The target was the flagellar motor switch protein FliG C-terminal domain-containing protein from Chloroflexota.

Target sequence: MIASFPARSMNSVNTAAPVQPAISDGLSRVFAAAVVSRQFRDMLLKDPREALQKGYLGETFLLTPEEKLLIASIHADSLSELAKQVYGLLSHAD

Starting minibinder sequence: DKYLEIIEILDEEEGFISPEPYAEAEREANRLFEGSHQFRASYGRLYVILSALYRYYKRQGDNRRLVRRLRRMARLARELYREAA

A model of the two together, with the target as the first chain:
Amino acid sequence: MIASFPARSMNSVNTAAPVQPAISDGLSRVFAAAVVSRQFRDMLLKDPREALQKGYLGETFLLTPEEKLLIASIHADSLSELAKQVYGLLSHAD
Amino acid sequence: DKYLEIIEILDEEEGFISPEPYAEAEREANRLFEGSHQFRASYGRLYVILSALYRYYKRQGDNRRLVRRLRRMARLARELYREAA
């Protein structure tokens, strides 16, 4: 049973979370596609340039050239390692 | 960091998740969120996929660790979905 997602039902307990490092909508879409699709995730880890070129569900991620180079430069064996390196590089680049 | 936790758990458990229920859950989630690639919709897809996998493996009854971790991931995805609004 997949419950429908109602209009926002917020704040059963509203504890302020720490501010997380911001990532762009494009990078967020890349990681979300990689989590929801095993096929896309495997391609992203094997050949990130091809994965970004092909996109997911026929759509691309609207990444800046710098973001594309960032992902293409990372050699990771798992999605978690790729994500950690991207977050680390973005924190350094700020 | 809920997003990184989901990713780390998924990487640890991926070898125990069969491709067929994963692919079916992916298709269901993408149908529900057809045409939306916004950040919030991505967490909704994640929640739907993880919830479907949770139910599948709970019904099987032969990997209690995987069931527990899928429940954890689905709960985190729901929280992210609510927070992204």

All structures and effects on binding were predicted by computer rather than measured.

The first variant carried E14F, in helix 1 of the binder, where Glu14 had formed salt bridges with the target's Arg38 and Arg41. It was predicted to bind worse than the parent sequence, meaning the best design up to that point. No reliable pose emerged, but phenylalanine cannot pair with a positive charge as glutamate does, which probably explained the loss.

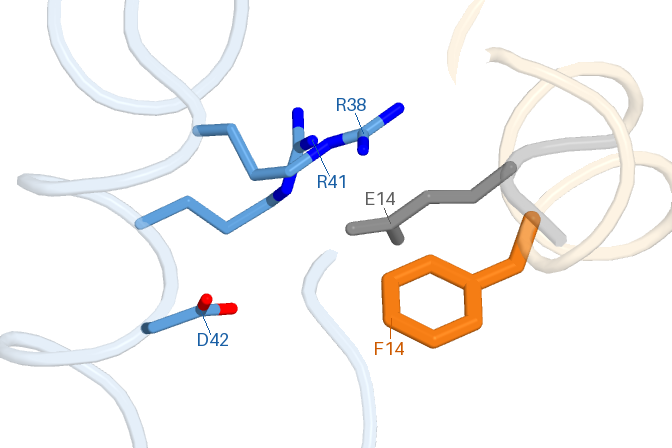
E14F is laid onto the parent's pose, with the old side chain in gray, the new one in orange, and target Arg38, Arg41 and Asp42 in blue. Here and below, any dashes link polar atoms that lie close in one sampled model; only those that persist from model to model count as bonds in the text.

D11Q, one turn back along that helix, replaced an aspartate that hydrogen-bonded to both the backbone and side chain of the target's Ser80. Predicted binding was again worse. The complex could not be modelled with confidence, though the longer, neutral glutamine may have fitted Ser80 less neatly than a short carboxylate.

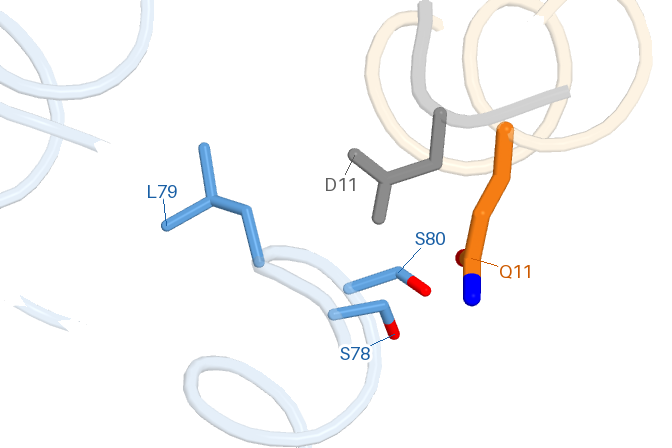
D11Q is overlaid on the parent's pose beside target Ser78, Leu79 and Ser80.

In Y22Q/Y81W, the binder gave up Tyr22 in helix 2, which hydrogen-bonded to the backbone of target Val35, and Tyr81 in helix 4, which had no steady contact. This variant was predicted to bind about as well as the parent sequence. Its pose was uncertain, so the contacts offered no explanation.

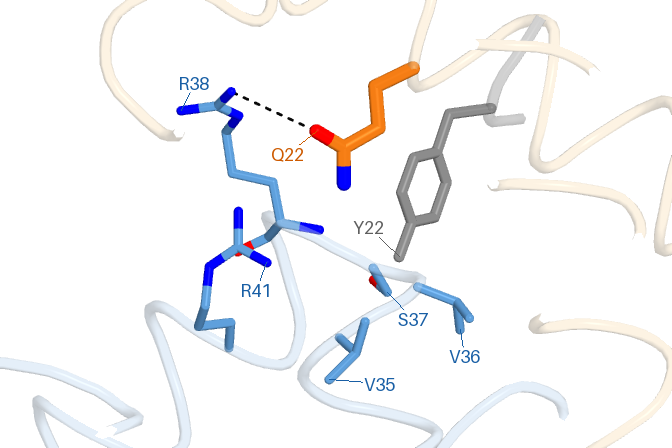
Y22Q is shown with target Val35, Val36, Ser37, Arg38 and Arg41.

R82N also fell in helix 4, at an arginine with no lasting hold on the target. The prediction hardly moved. Asn82 stayed out of contact too, and the extra packing that appeared at the binder's Ile7 and Asp11 brought no evident benefit.

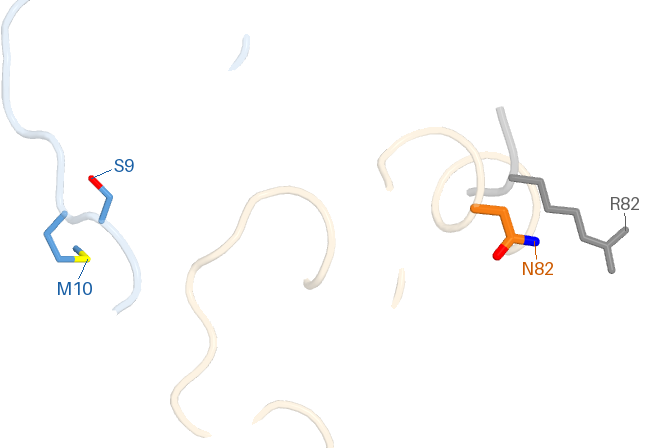
R82N is shown with target Ser9 and Met10.

D1H/V48L altered the binder's first residue and a valine in helix 3, neither of which consistently touched the target. Predicted binding stayed about level. His1 now rested against target Tyr87, while Leu48 found no partner, suggesting that a contact from the tip of the chain was worth little.

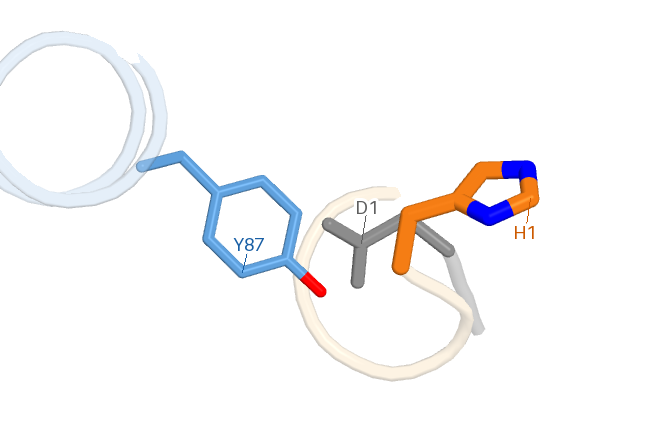
D1H is shown beside target Tyr87, with the parent binder laid onto the new pose.

R40L removed a positive charge from helix 3, at a position without a stable target contact. The variant was predicted to bind neither better nor worse. Its placement was unreliable, but the result was consistent with the binder's Arg40 contributing little.

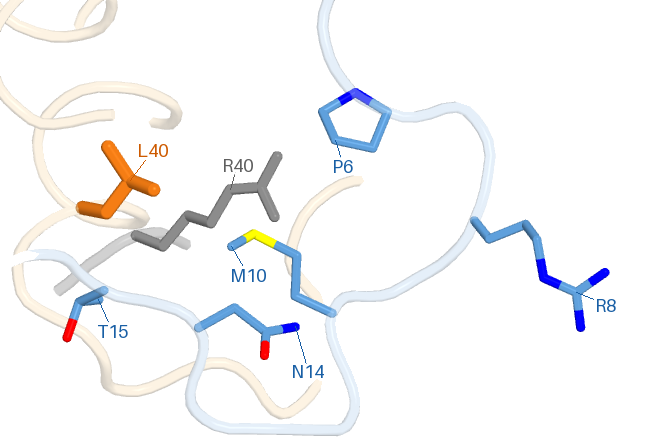
R40L is shown with target Pro6, Arg8, Met10, Asn14 and Thr15.

E8L/E14K changed two glutamates in helix 1: Glu8, salt-bridged to target Lys84, and Glu14, paired with target Arg38 and Arg41. The pair was predicted to bind worse, and gave no trustworthy pose. A lysine facing those arginines would probably be repelled, and E14F had also pointed to a need for acid there, although E8L may have shared the blame.

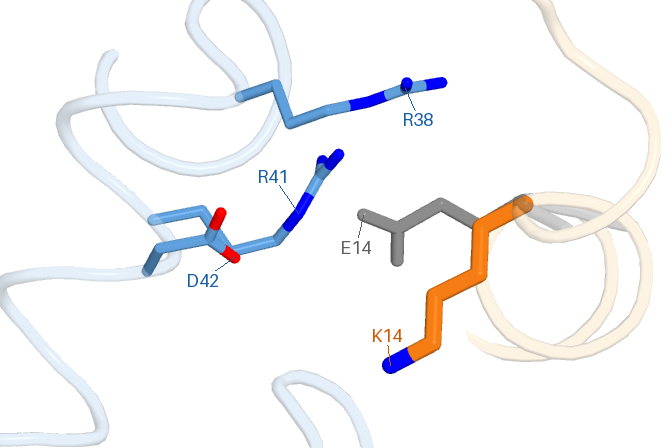
E14K is laid onto the parent's pose near target Arg38, Arg41 and Asp42.

Y3L, near the start of helix 1, replaced a tyrosine that lay against target Phe31 and hydrogen-bonded to the backbone of Ala32. This variant was predicted to bind far better, and it became the parent sequence. Leu3 nestled against target Ser28 and Phe31. Further along, the binder's Ile7 gained contact with target Phe31 and Ala83, and its Asp11 packed against target Ser80 while losing the backbone hydrogen bond. The smaller leucine seemingly let the helix settle more snugly, outweighing the lost hydrogen bonds.

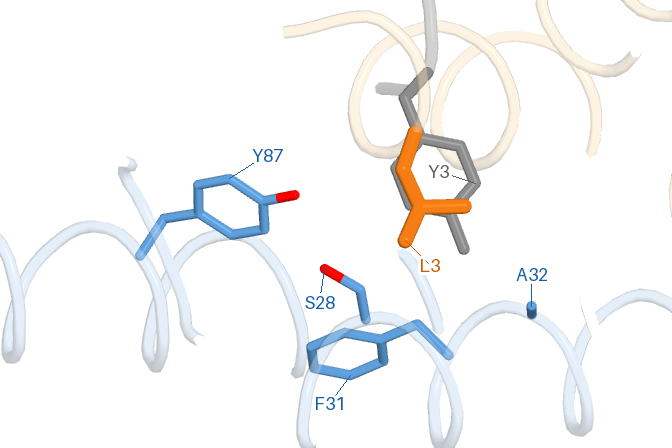
Y3L is shown with target Ser28, Phe31, Ala32 and Tyr87.

Q38T/S42D combined a substitution at Gln38, a loop residue with no regular partner, with one at Ser42 in helix 3, which leaned on target Arg29. Predicted binding was essentially unchanged. Thr38 only grazed Arg29, while Asp42 formed a salt bridge with it. That bridge may have merely repaid the cost of drawing the charged groups away from water.

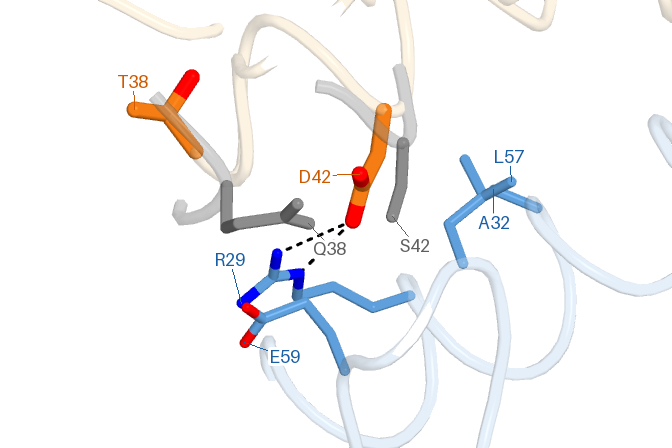
Q38T/S42D is shown with target Arg29, Ala32, Leu57 and Glu59.

A23D/I49V involved Ala23 in helix 2, which made no steady contact, and Ile49 in helix 3, which touched target Val36. The variant was predicted to bind better, so both substitutions were carried forward. Asp23 formed a salt bridge with target Arg38, and Val49 kept the Val36 contact. Meanwhile, Arg38 lost its bridge to the binder's Glu14 and its hydrogen bond to the backbone of the binder's Ile17. Asp23 may have been a better-placed partner for that arginine, but neither substitution was tested alone.

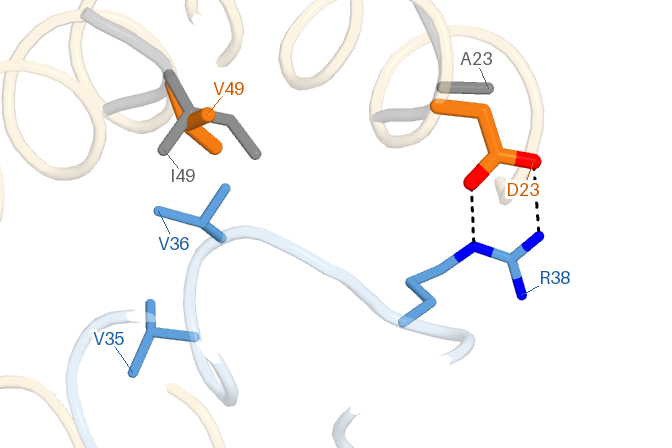
A23D/I49V is shown with target Val35, Val36 and Arg38.

L3R/E26Y replaced the leucine lying against target Ser28 and Phe31, together with Glu26 in helix 2, which touched target Val36 and hydrogen-bonded to Ser37 and Tyr56. Here the prediction was far worse. Arg3 hydrogen-bonded to Ser28 but left Phe31. Tyr26 kept the packing without the hydrogen bonds, and the binder's Asn30 also lost its bond to Tyr56. The damage could have come from the lost hydrophobic contact, the broken polar network, or both.

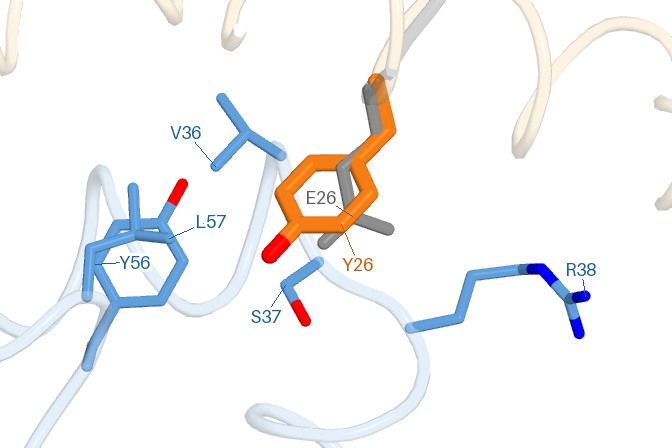
E26Y is shown with target Val36, Ser37, Arg38, Tyr56 and Leu57.

F39Y added a hydroxyl to a helix 3 ring that sat against target Asp25 and Arg29. The variant was expected to bind much like the parent sequence. Tyr39 kept the same neighbors, and its hydroxyl apparently found nothing useful to do.

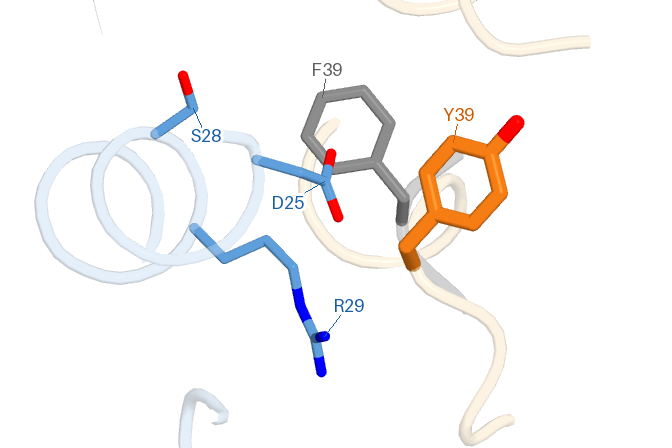
F39Y is shown with target Asp25, Ser28 and Arg29.

L46W enlarged a helix 3 residue that packed against target Val35 and Val36. It was predicted to bind far worse. Trp46 retained only Val35, and the binder's Arg45 lost contact with target Leu57, although its Leu3 picked up target Tyr87. The indole was probably too bulky to sit over the valines without displacing the binder.

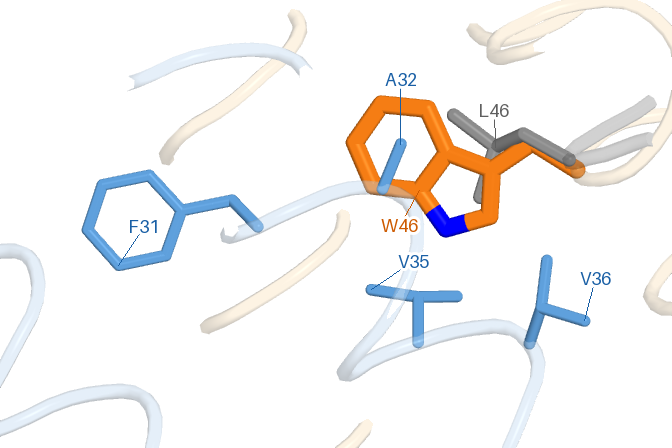
L46W is shown with target Phe31, Ala32, Val35 and Val36.

H37G stripped the side chain from a loop histidine that hydrogen-bonded to target Glu59 and, through its own backbone, to target Arg29. It made little difference to predicted binding. Gly37 merely brushed Glu59, so the histidine's contacts seemed to matter less than the structure suggested.

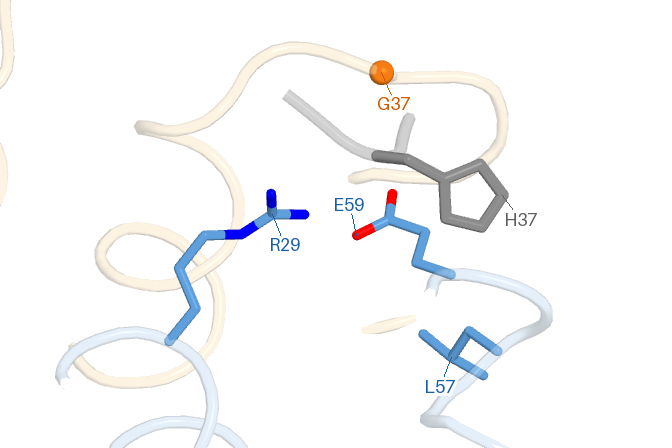
H37G is shown with target Arg29, Leu57 and Glu59.

S42A took the hydroxyl from the binder's Ser42, which in this parent sequence only skimmed target Arg29 and Ala32. Predicted binding held steady. Ala42 rested on Arg29, implying that the hydroxyl was dispensable.

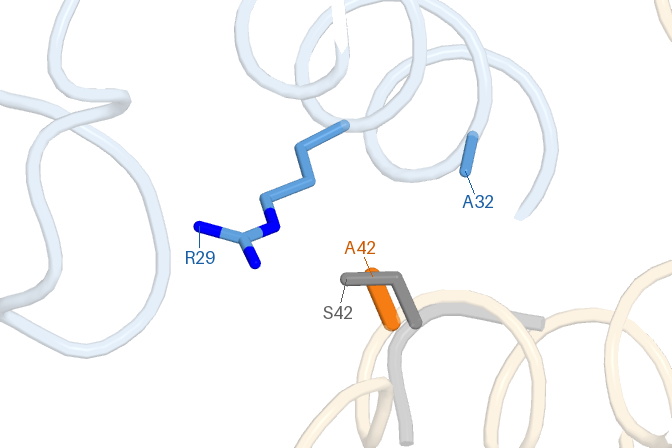
S42A is shown with target Arg29 and Ala32.

F39L exchanged the ring beside target Asp25 and Arg29 for a branched aliphatic side chain. This variant was predicted to bind better and became the parent sequence. Leu39 kept both contacts and added target Ser28. It likely followed the surface of the target helix more closely than the flat ring of either phenylalanine or tyrosine.

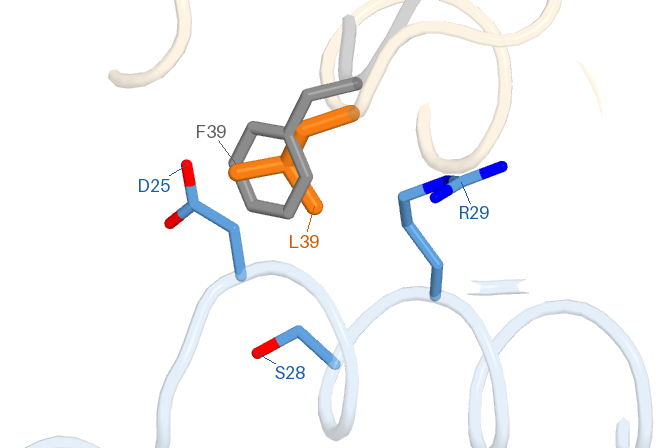
F39L is shown with target Asp25, Ser28 and Arg29.

S42R put a long, positive side chain where the binder's Ser42 now lay against target Arg29. The result was predicted to bind worse. Arg42 formed a salt bridge with target Glu59, touched Phe61 and hydrogen-bonded to the backbone of Arg29, but it also brought its charge close to that of Arg29. Repulsion or crowding plausibly outweighed the gains, since serine, alanine and aspartate had all been tolerated.

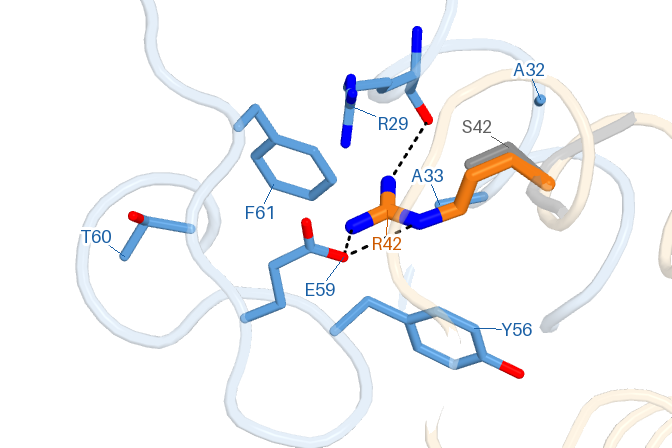
S42R is shown with target residues including Arg29, Glu59 and Phe61.

The best design overall carried Y3L/A23D/F39L/I49V and was predicted to bind far better than the starting sequence, with a confidently modelled interface.

Its sequence was: DKLLEIIEILDEEEGFISPEPYDEAEREANRLFEGSHQLRASYGRLYVVLSALYRYYKRQGDNRRLVRRLRRMARLARELYREAA

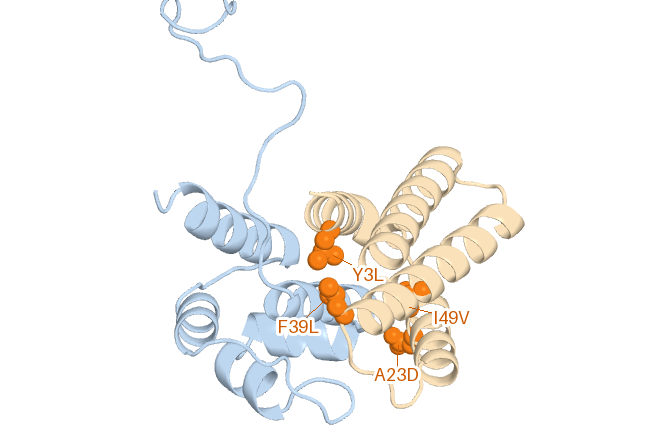
The whole final complex is shown with the target in pale blue, the binder in pale orange, and the side chains that differ from the start as orange spheres.

Against this target, the predictions favored medium-sized aliphatic side chains at the packing positions: the binder's Leu3 against target Ser28 and Phe31, Leu39 against target Asp25, Ser28 and Arg29, and Leu46 over target Val35 and Val36. In the model, the binder's Ile7, Leu10 and Val49 extended this nonpolar surface.

Around it, the predictions favored acidic binder residues: Asp11 at target Ser80, Glu14 at target Arg41 and, on the weaker evidence of paired substitutions, Asp23 at target Arg38 and Glu26 at target Ser37 and Tyr56. They were largely indifferent to the changes tried in helix 4 and the loop before helix 3. They argued against bulky rings at binder positions 3 and 46, against giving up the acids at 11 and 14, and against a long, positive side chain at 42, beside the target's Arg29.